# Editing a minibinder against a Polyporales DUF4219 protein

The starting design was a 77-residue minibinder that laid its second and third helices against a largely helical face of a DUF4219 domain-containing protein from Polyporales.

Target sequence, possibly one domain of the protein: MAPGPAAFPKLSNRNYQQWHLDMEARLRTIAALRIVKGQESRPSFTEPLDAGERRDLRDFDNRRDLAAGEIWGCVEREQQTHLEAIRDDPEAMWVKLESVHMQKHPGTRFNTYNALLSFSKLEDESLSSLSTRASQLKSDMKAL

Starting binder: SIIEELYAVKEKYREAAITGKYTEKEQDELLDEFRAEFVKVFSEGYDNGELSYSDQHEQNIKFLDVIMFMAAELQKQ

Backbone model:
Amino acid sequence: MAPGPAAFPKLSNRNYQQWHLDMEARLRTIAALRIVKGQESRPSFTEPLDAGERRDLRDFDNRRDLAAGEIWGCVEREQQTHLEAIRDDPEAMWVKLESVHMQKHPGTRFNTYNALLSFSKLEDESLSSLSTRASQLKSDMKAL
Amino acid sequence: SIIEELYAVKEKYREAAITGKYTEKEQDELLDEFRAEFVKVFSEGYDNGELSYSDQHEQNIKFLDVIMFMAAELQKQ
Repeated sequence: MAPGPAAFPKLSNRNYQQWHLDMEARLRTIAALRIVKGQESRPSFTEPLDAGERRDLRDFDNRRDLAAGEIWGCVEREQQTHLEAIRDDPEAMWVKLESVHMQKHPGTRFNTYNALLSFSKLEDESLSSLSTRASQLKSDMKAL
Repeated sequence: SIIEELYAVKEKYREAAITGKYTEKEQDELLDEFRAEFVKVFSEGYDNGELSYSDQHEQNIKFLDVIMFMAAELQKQ
């Protein structure tokens, strides 16, 4: 985690809720939270641009780039794999991390719960067979 | 916390597989007991909003890890 106004643990699989609060606070300090949440859009001006309009575009683009950098730098390496293809788009990064880490997602919720509820040793199944099935399910879940 | 309770359930059954001696029927019962107790605690945490999606995903993987561990220990008998 890069030094900043307040250091906090990088995003892992165990701390999304606290990280989200801390990251929102950091994004506020660089005036980029509204950009990341999709509440502030890049200004749209008619060419030719005057000096004020060019400044406004640079200001927006700089804040957007800072947001992407802050998010990237404040997540653990494993989380960076989710973001590689979208690392210069802070709104997409934010939405992606939310979708990966949010508690309630109907399809994901059902699949997660169903794996626990439906997994049991089968009648006449060897312990080796049980272990193999568990290992395969674990591999399938990690690929998600 | 729910995570601490899930950890305690996992450790209880890891230890039971290491220390106990079981018939085949009792092995089946032990595995079923682990699943039932784990699911009960998991369900409580889920229903109460105490488990993020990441926690749920991780705990499912850990459940399977304990199943594999127990199978290996019980096979030594």

The binder's second helix ran along target Y113, L116, L117, S120 and K121. Its third helix reached from target H101 across M141, K138 and A134 to L127. All structures and binding effects here are model predictions, and experiments might show something different. Each design was compared with the parent sequence, meaning the best one up to that point, and every edit was to the binder.

Design 1. L64→N changed a third-helix leucine that sat among target F119, A134, L137 and K138. Predicted affinity decreased, and the edit was dropped. The model could not place the binder reliably, probably because a polar amide is a poor substitute for leucine in such a greasy pocket.

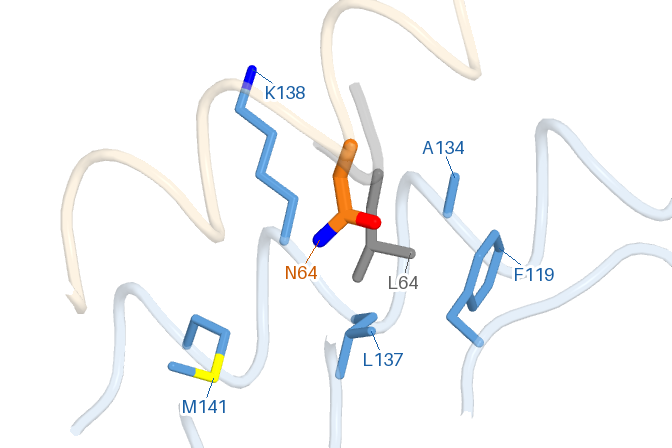
L64→N near target F119, A134, L137 and K138, with the old side chain gray, the new one orange and target residues blue. Only one of the repeated predictions is pictured each time, with dashes for its possible hydrogen bonds; the text goes by what most predictions agree on, which may be fewer bonds.

Design 2. L64→Y put an aromatic ring into that same pocket. Predicted binding was essentially unchanged, so leucine stayed. Tyrosine kept the same partners while the binder shifted, bringing its Q56 against target R109 and its I67 against target A134. The pocket seemed able to accept a larger, mostly nonpolar side chain without rewarding it.

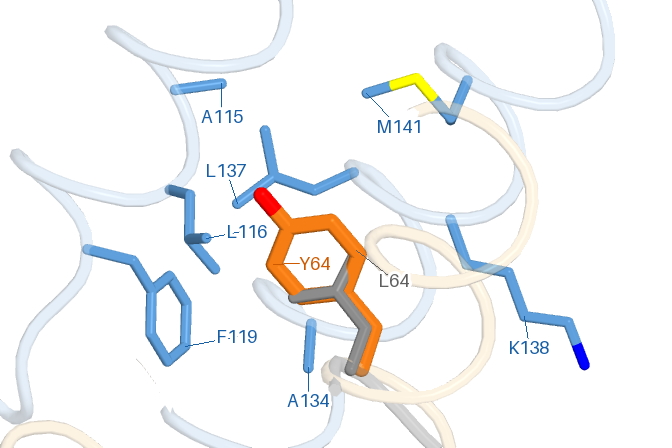
L64→Y among target F119, A134, L137 and K138.

Design 3. L31→S and F63→L altered a second-helix contact with target L130 and a third-helix contact with target L116. The pair underperformed in silico and was discarded. No dependable binding arrangement emerged. Both edits removed hydrophobic bulk, a plausible cause, but their separate effects were unknown.

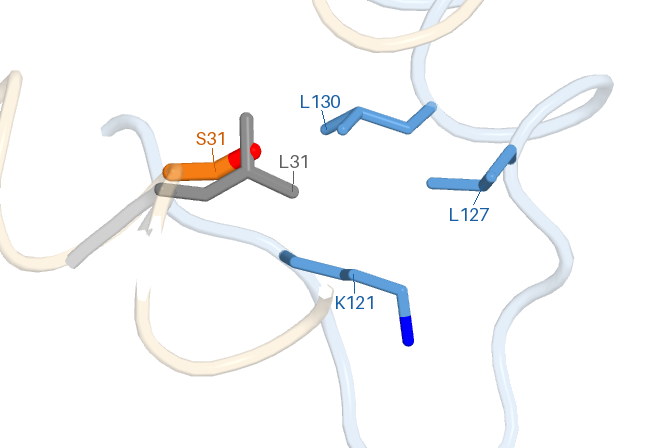
L31→S laid onto the parent's pose, near target K121, L127 and L130.

Design 4. N60→D and F63→Y changed neighbouring turns of the third helix, where N60 touched target T112, L116 and M141, and F63 touched L116. The design ranked about level with the parent sequence and was not kept. D60 retained only M141, while Y63 still met L116. The added charge and hydroxyl appeared tolerable together, although opposing effects could have cancelled.

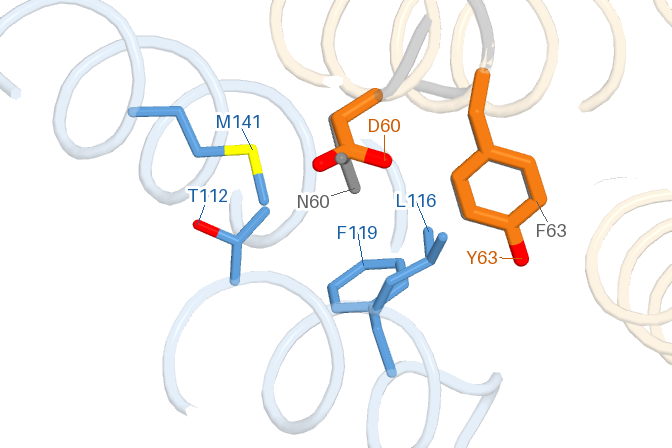
N60→D and F63→Y near target T112, L116, F119 and M141, with the old binder laid onto the new pose.

Design 5. Y53→F and H57→V edited the early part of the third helix. Y53 had lain against target H101, M102 and Q103, with a backbone hydrogen bond to H101, while H57 touched target M141 and hydrogen-bonded to its backbone. Computed binding went up greatly, and this became the parent sequence. F53 now met target T112, and V57 met target L144. Binder R35 gained contact with target L117 and a hydrogen bond to the L116 backbone. Binder Q56 gained a hydrogen bond to target T112, while binder S43 lost its bond to Y113. Less polar side chains may have let this end settle better, but neither edit could be credited alone.

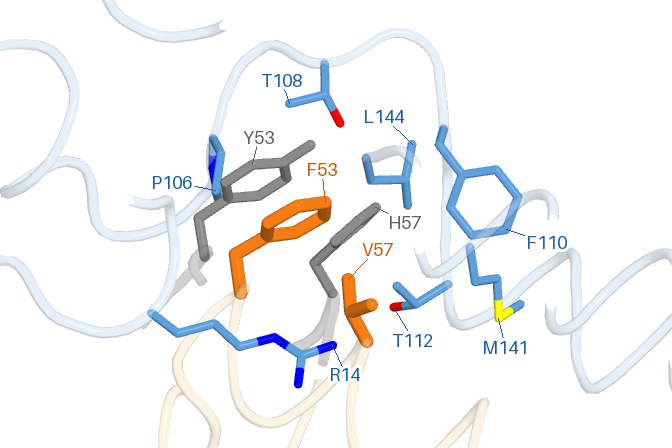
Y53→F and H57→V near target T108, T112, M141 and L144.

Design 6. M68→I replaced a third-helix methionine lying across target S131, A134 and S135. Predicted affinity hardly moved, and methionine was retained. Isoleucine still covered A134 and S135 but lost S131, suggesting that this shallow patch did not need methionine's full reach.

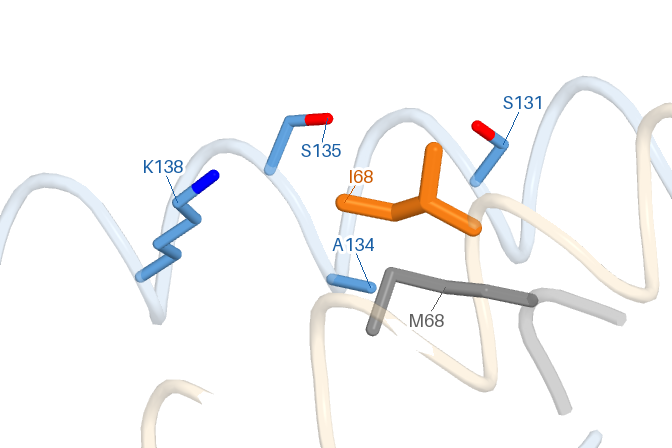
M68→I beside target S131, A134 and S135.

Design 7. F42→V and S43→V changed adjacent second-helix residues. F42 had touched target T112, Y113 and L116, and S43 had touched Y113. This design ranked worse and was set aside. V42 reached only L116, V43 stayed by Y113, and the binder shifted. Its R35 lost target L117 and a hydrogen bond to the F119 backbone, and its Q56 lost the bond to T112. Removing the broad ring was a likely cause, though that edit was not tested alone.

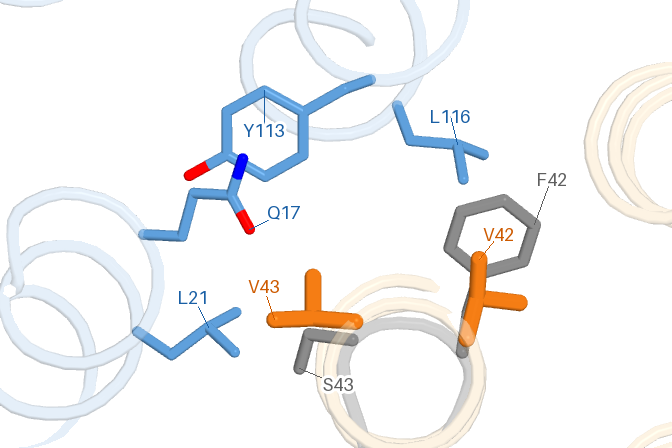
F42→V and S43→V near target Y113 and L116, with the old binder laid onto the new pose.

Design 8. D28→L replaced a second-helix aspartate that formed a salt bridge with target K121. Predicted binding was reduced, so aspartate stayed. Leucine only grazed target E125 and L127, and binder R35 again lost L117 and its bond to the F119 backbone. The charge pair probably helped hold this end of the helix in position.

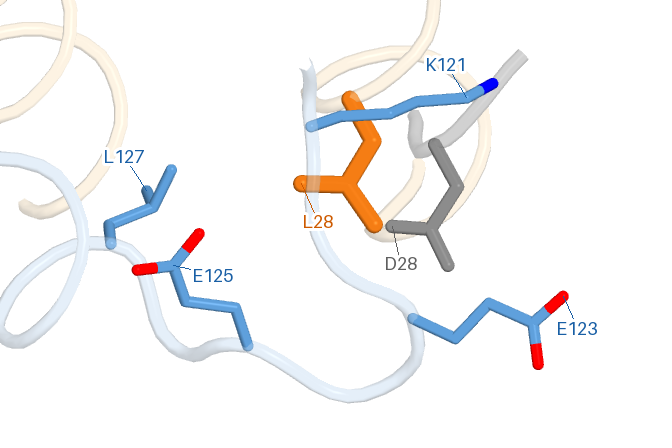
D28→L near target K121, E125 and L127.

Design 9. V57→W enlarged the residue that touched target L144. Computed binding went down, and the parent sequence stood. Tryptophan lay against target M141 and K142 instead. Binder S43 regained its hydrogen bond to Y113, but binder Q56 and D65 lost their packing against target T112 and K138, and R35 lost its bond to the L116 backbone. The large ring may have disturbed how the helices seated.

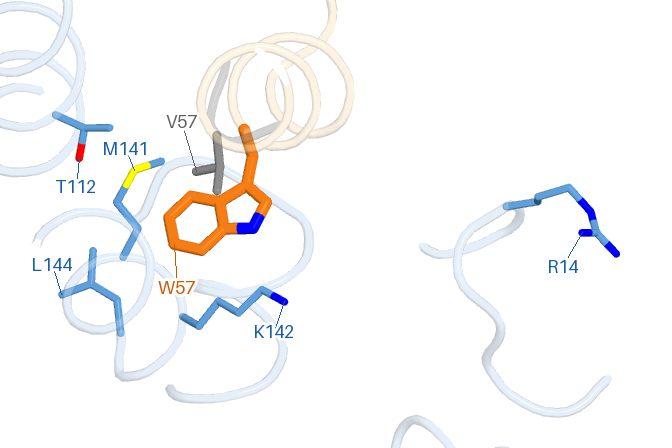
V57→W near target M141, K142 and L144.

Design 10. D28→Y and Q56→S replaced the partner of target K121 and a third-helix glutamine that hydrogen-bonded to target T112. Predicted affinity decreased sharply, and neither edit was carried forward. Y28 touched target L127 and bonded to the backbones of E125 and L127, while S56 made no lasting contact. Binder Y46 gained target R109, but R35 lost its hold on L116, L117 and F119. As with D28→L, the missing salt bridge was a likely cost, and shortening Q56 may have added to it.

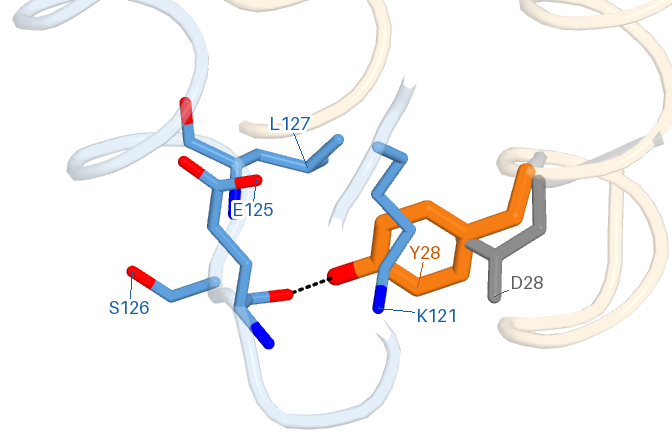
D28→Y near target K121, E125 and L127, with the old binder laid onto the new pose.

Design 11. S54→A removed a hydroxyl from a third-helix residue that only brushed target N13. The ranking stayed about the same, and serine remained. Alanine had no consistent target partner, which suggested that this edge position contributed little.

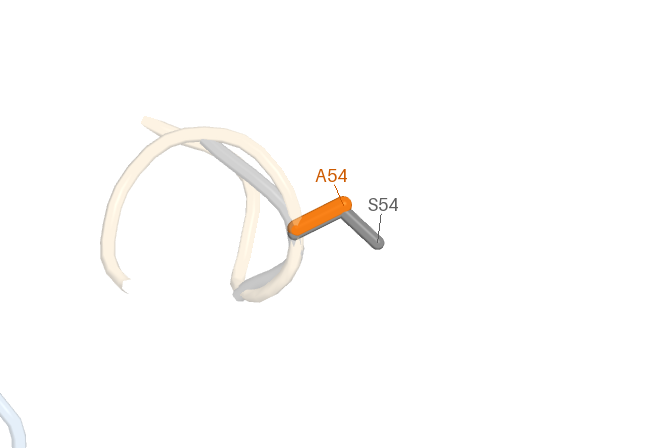
S54→A, with the old binder laid onto the new pose and no target residue close enough to draw.

Design 12. A71→K lengthened a third-helix residue in faint contact with target L127 and S131. It underperformed in silico by a wide margin and was dropped. The binder's placement became uncertain. Alanine's light contact may have concealed a tight space, with no room for a long, charged side chain.

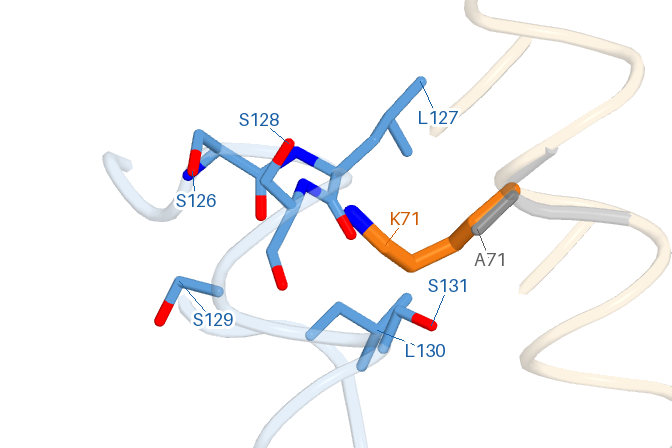
A71→K laid onto the parent's pose, near target L127, L130 and S131.

Design 13. Q75→E added a charge near the binder's C-terminus, where glutamine touched target L127 and hydrogen-bonded to S128. Computed binding held roughly steady, and the edit was not adopted. Glutamate kept L127 but lost the hydrogen bond, implying that this peripheral bond mattered little.

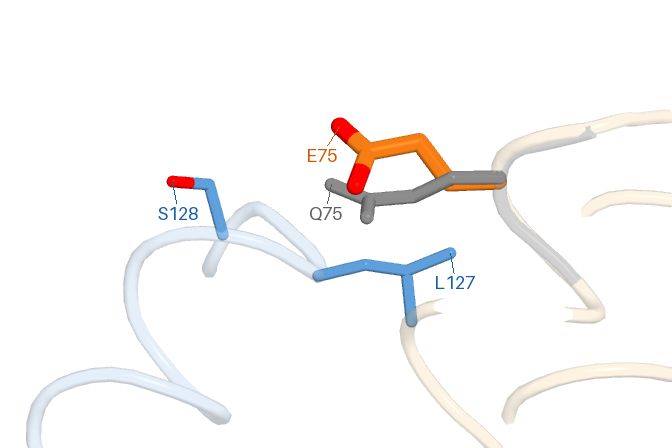
Q75→E beside target L127 and S128, with the old binder laid onto the new pose.

Design 14. N60→Q extended the amide that now lay against target L116 and M141. The design ranked worse, leaving the parent sequence in place. Glutamine also reached target T112. Binder F53 gained R109 and S43 traded packing against Y113 for a hydrogen bond, while R35 lost L117 and its bond to the L116 backbone. The longer side chain may have pushed its polar tip into a mostly nonpolar space.

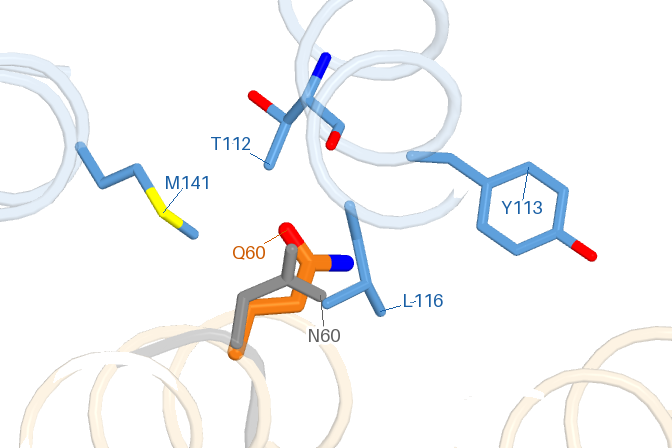
N60→Q near target T112, L116 and M141, with the old binder laid onto the new pose.

Design 15. N60→A shortened the same residue between target L116 and M141. There was no clear change in predicted affinity, so the edit was left out. Alanine kept both partners, although binder F38 lost L116 and R35 lost its links to L116 and L117. Asparagine's amide apparently offered little net benefit here.

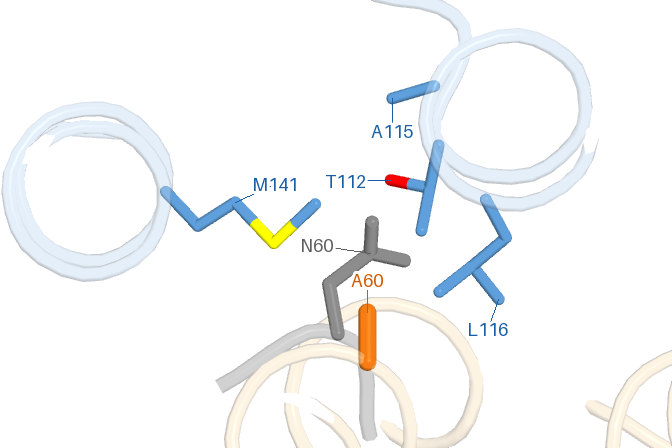
N60→A among target T112, L116 and M141.

Design 16. Y46→E and L64→V changed a second-helix tyrosine resting on target Y113 and the leucine in the pocket of target F119, A134, L137 and K138. Predicted binding was greatly reduced, and both edits were discarded. The model found no trustworthy fit. Glutamate removed an aromatic contact and valine may have underfilled the pocket, so either or both could have been responsible.

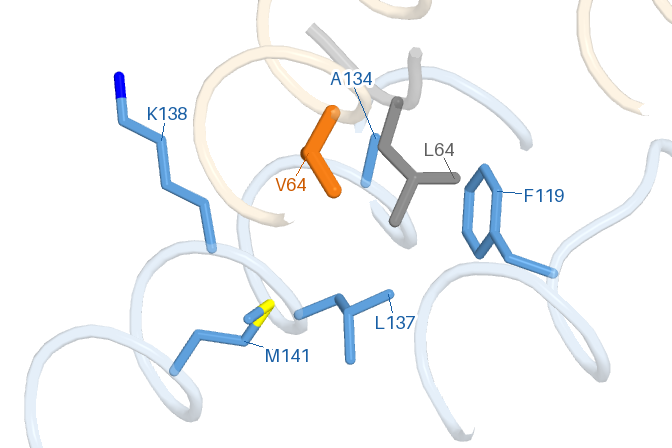
L64→V near target F119, A134, L137 and K138.

Design 17. I67→Y replaced a third-helix isoleucine nestled against target F119 and L130. Computed binding went down steeply, and isoleucine stayed. Tyrosine kept both partners, while binder S43 gained its bond to Y113 and R35 lost its bond to the L116 backbone. These modest changes did not explain so large a drop, though crowding or a buried hydroxyl might.

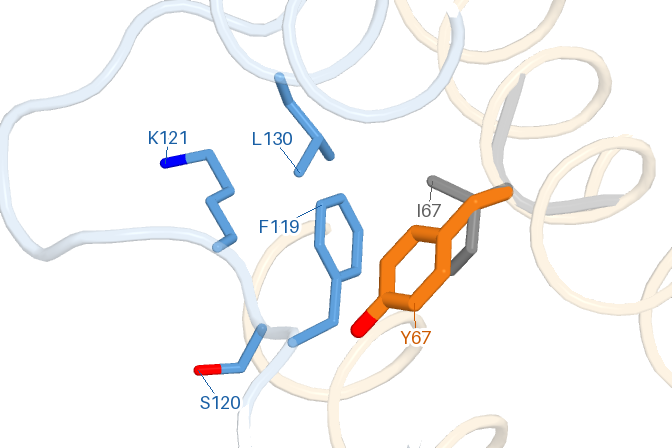
I67→Y near target F119 and L130, with the old binder laid onto the new pose.

Design 18. N60→I placed a branched hydrocarbon where asparagine touched target L116 and M141. It outperformed the parent sequence in silico and replaced it. Isoleucine met target T112 as well. Binder F53 gained R109 and S43 bonded to Y113, while R35 lost its L116 backbone bond and L117 packing, and Q56 lost its T112 bond. Glutamine had reached the same partners yet ranked worse, so the gain probably came from filling the space with nonpolar bulk, which alanine and aspartate could not supply either.

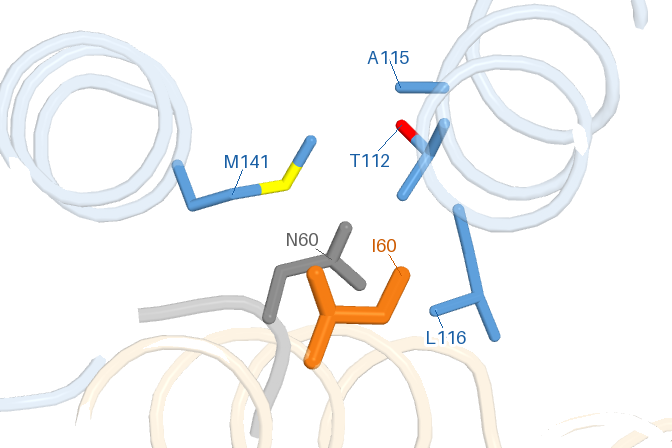
N60→I among target T112, L116 and M141.

The best design overall carried Y53→F, H57→V and N60→I. It ranked far better than the starting design, and its interface was predicted with confidence.

Final binder: SIIEELYAVKEKYREAAITGKYTEKEQDELLDEFRAEFVKVFSEGYDNGELSFSDQVEQIIKFLDVIMFMAAELQKQ

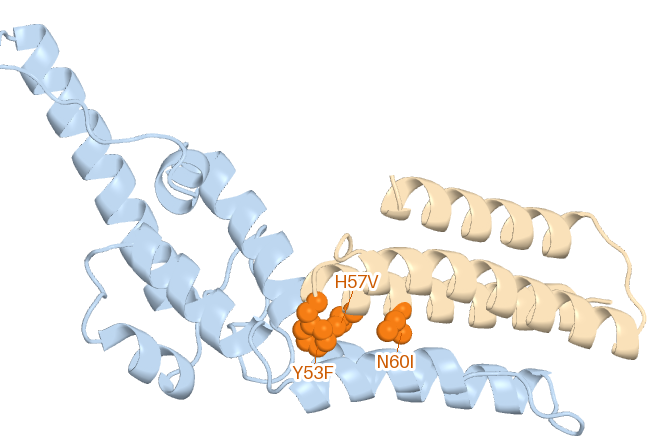
The final complex, with the target pale blue, the binder pale orange and the side chains that differ from the start as orange spheres.

Against this target, the predictions favored a hydrophobic stripe along the binder's third helix. It began with F53 against target M102, T108, R109 and T112, and a compact V57 by M141, a pair that helped when introduced together. It continued with I60 between target T112, L116 and M141, then L64 in the F119, A134, L137 and K138 pocket, where tyrosine also served. I67 against target F119 and L130 and a small A71 completed it.

On the second helix, the predictions favored acidic D28 opposite target K121. They also supported keeping L31 by target L130 and the rings of F42 and Y46 by Y113, though these were only changed in pairs. Binder R35 bonded to the target backbone and D65 paired with K138, but neither was edited. Positions 54, 68 and 75 tolerated the conservative changes tried. The changes to avoid, by these predictions, were loss of the charge at 28, tryptophan at 57, glutamine at 60, asparagine at 64, tyrosine at 67 and lysine at 71.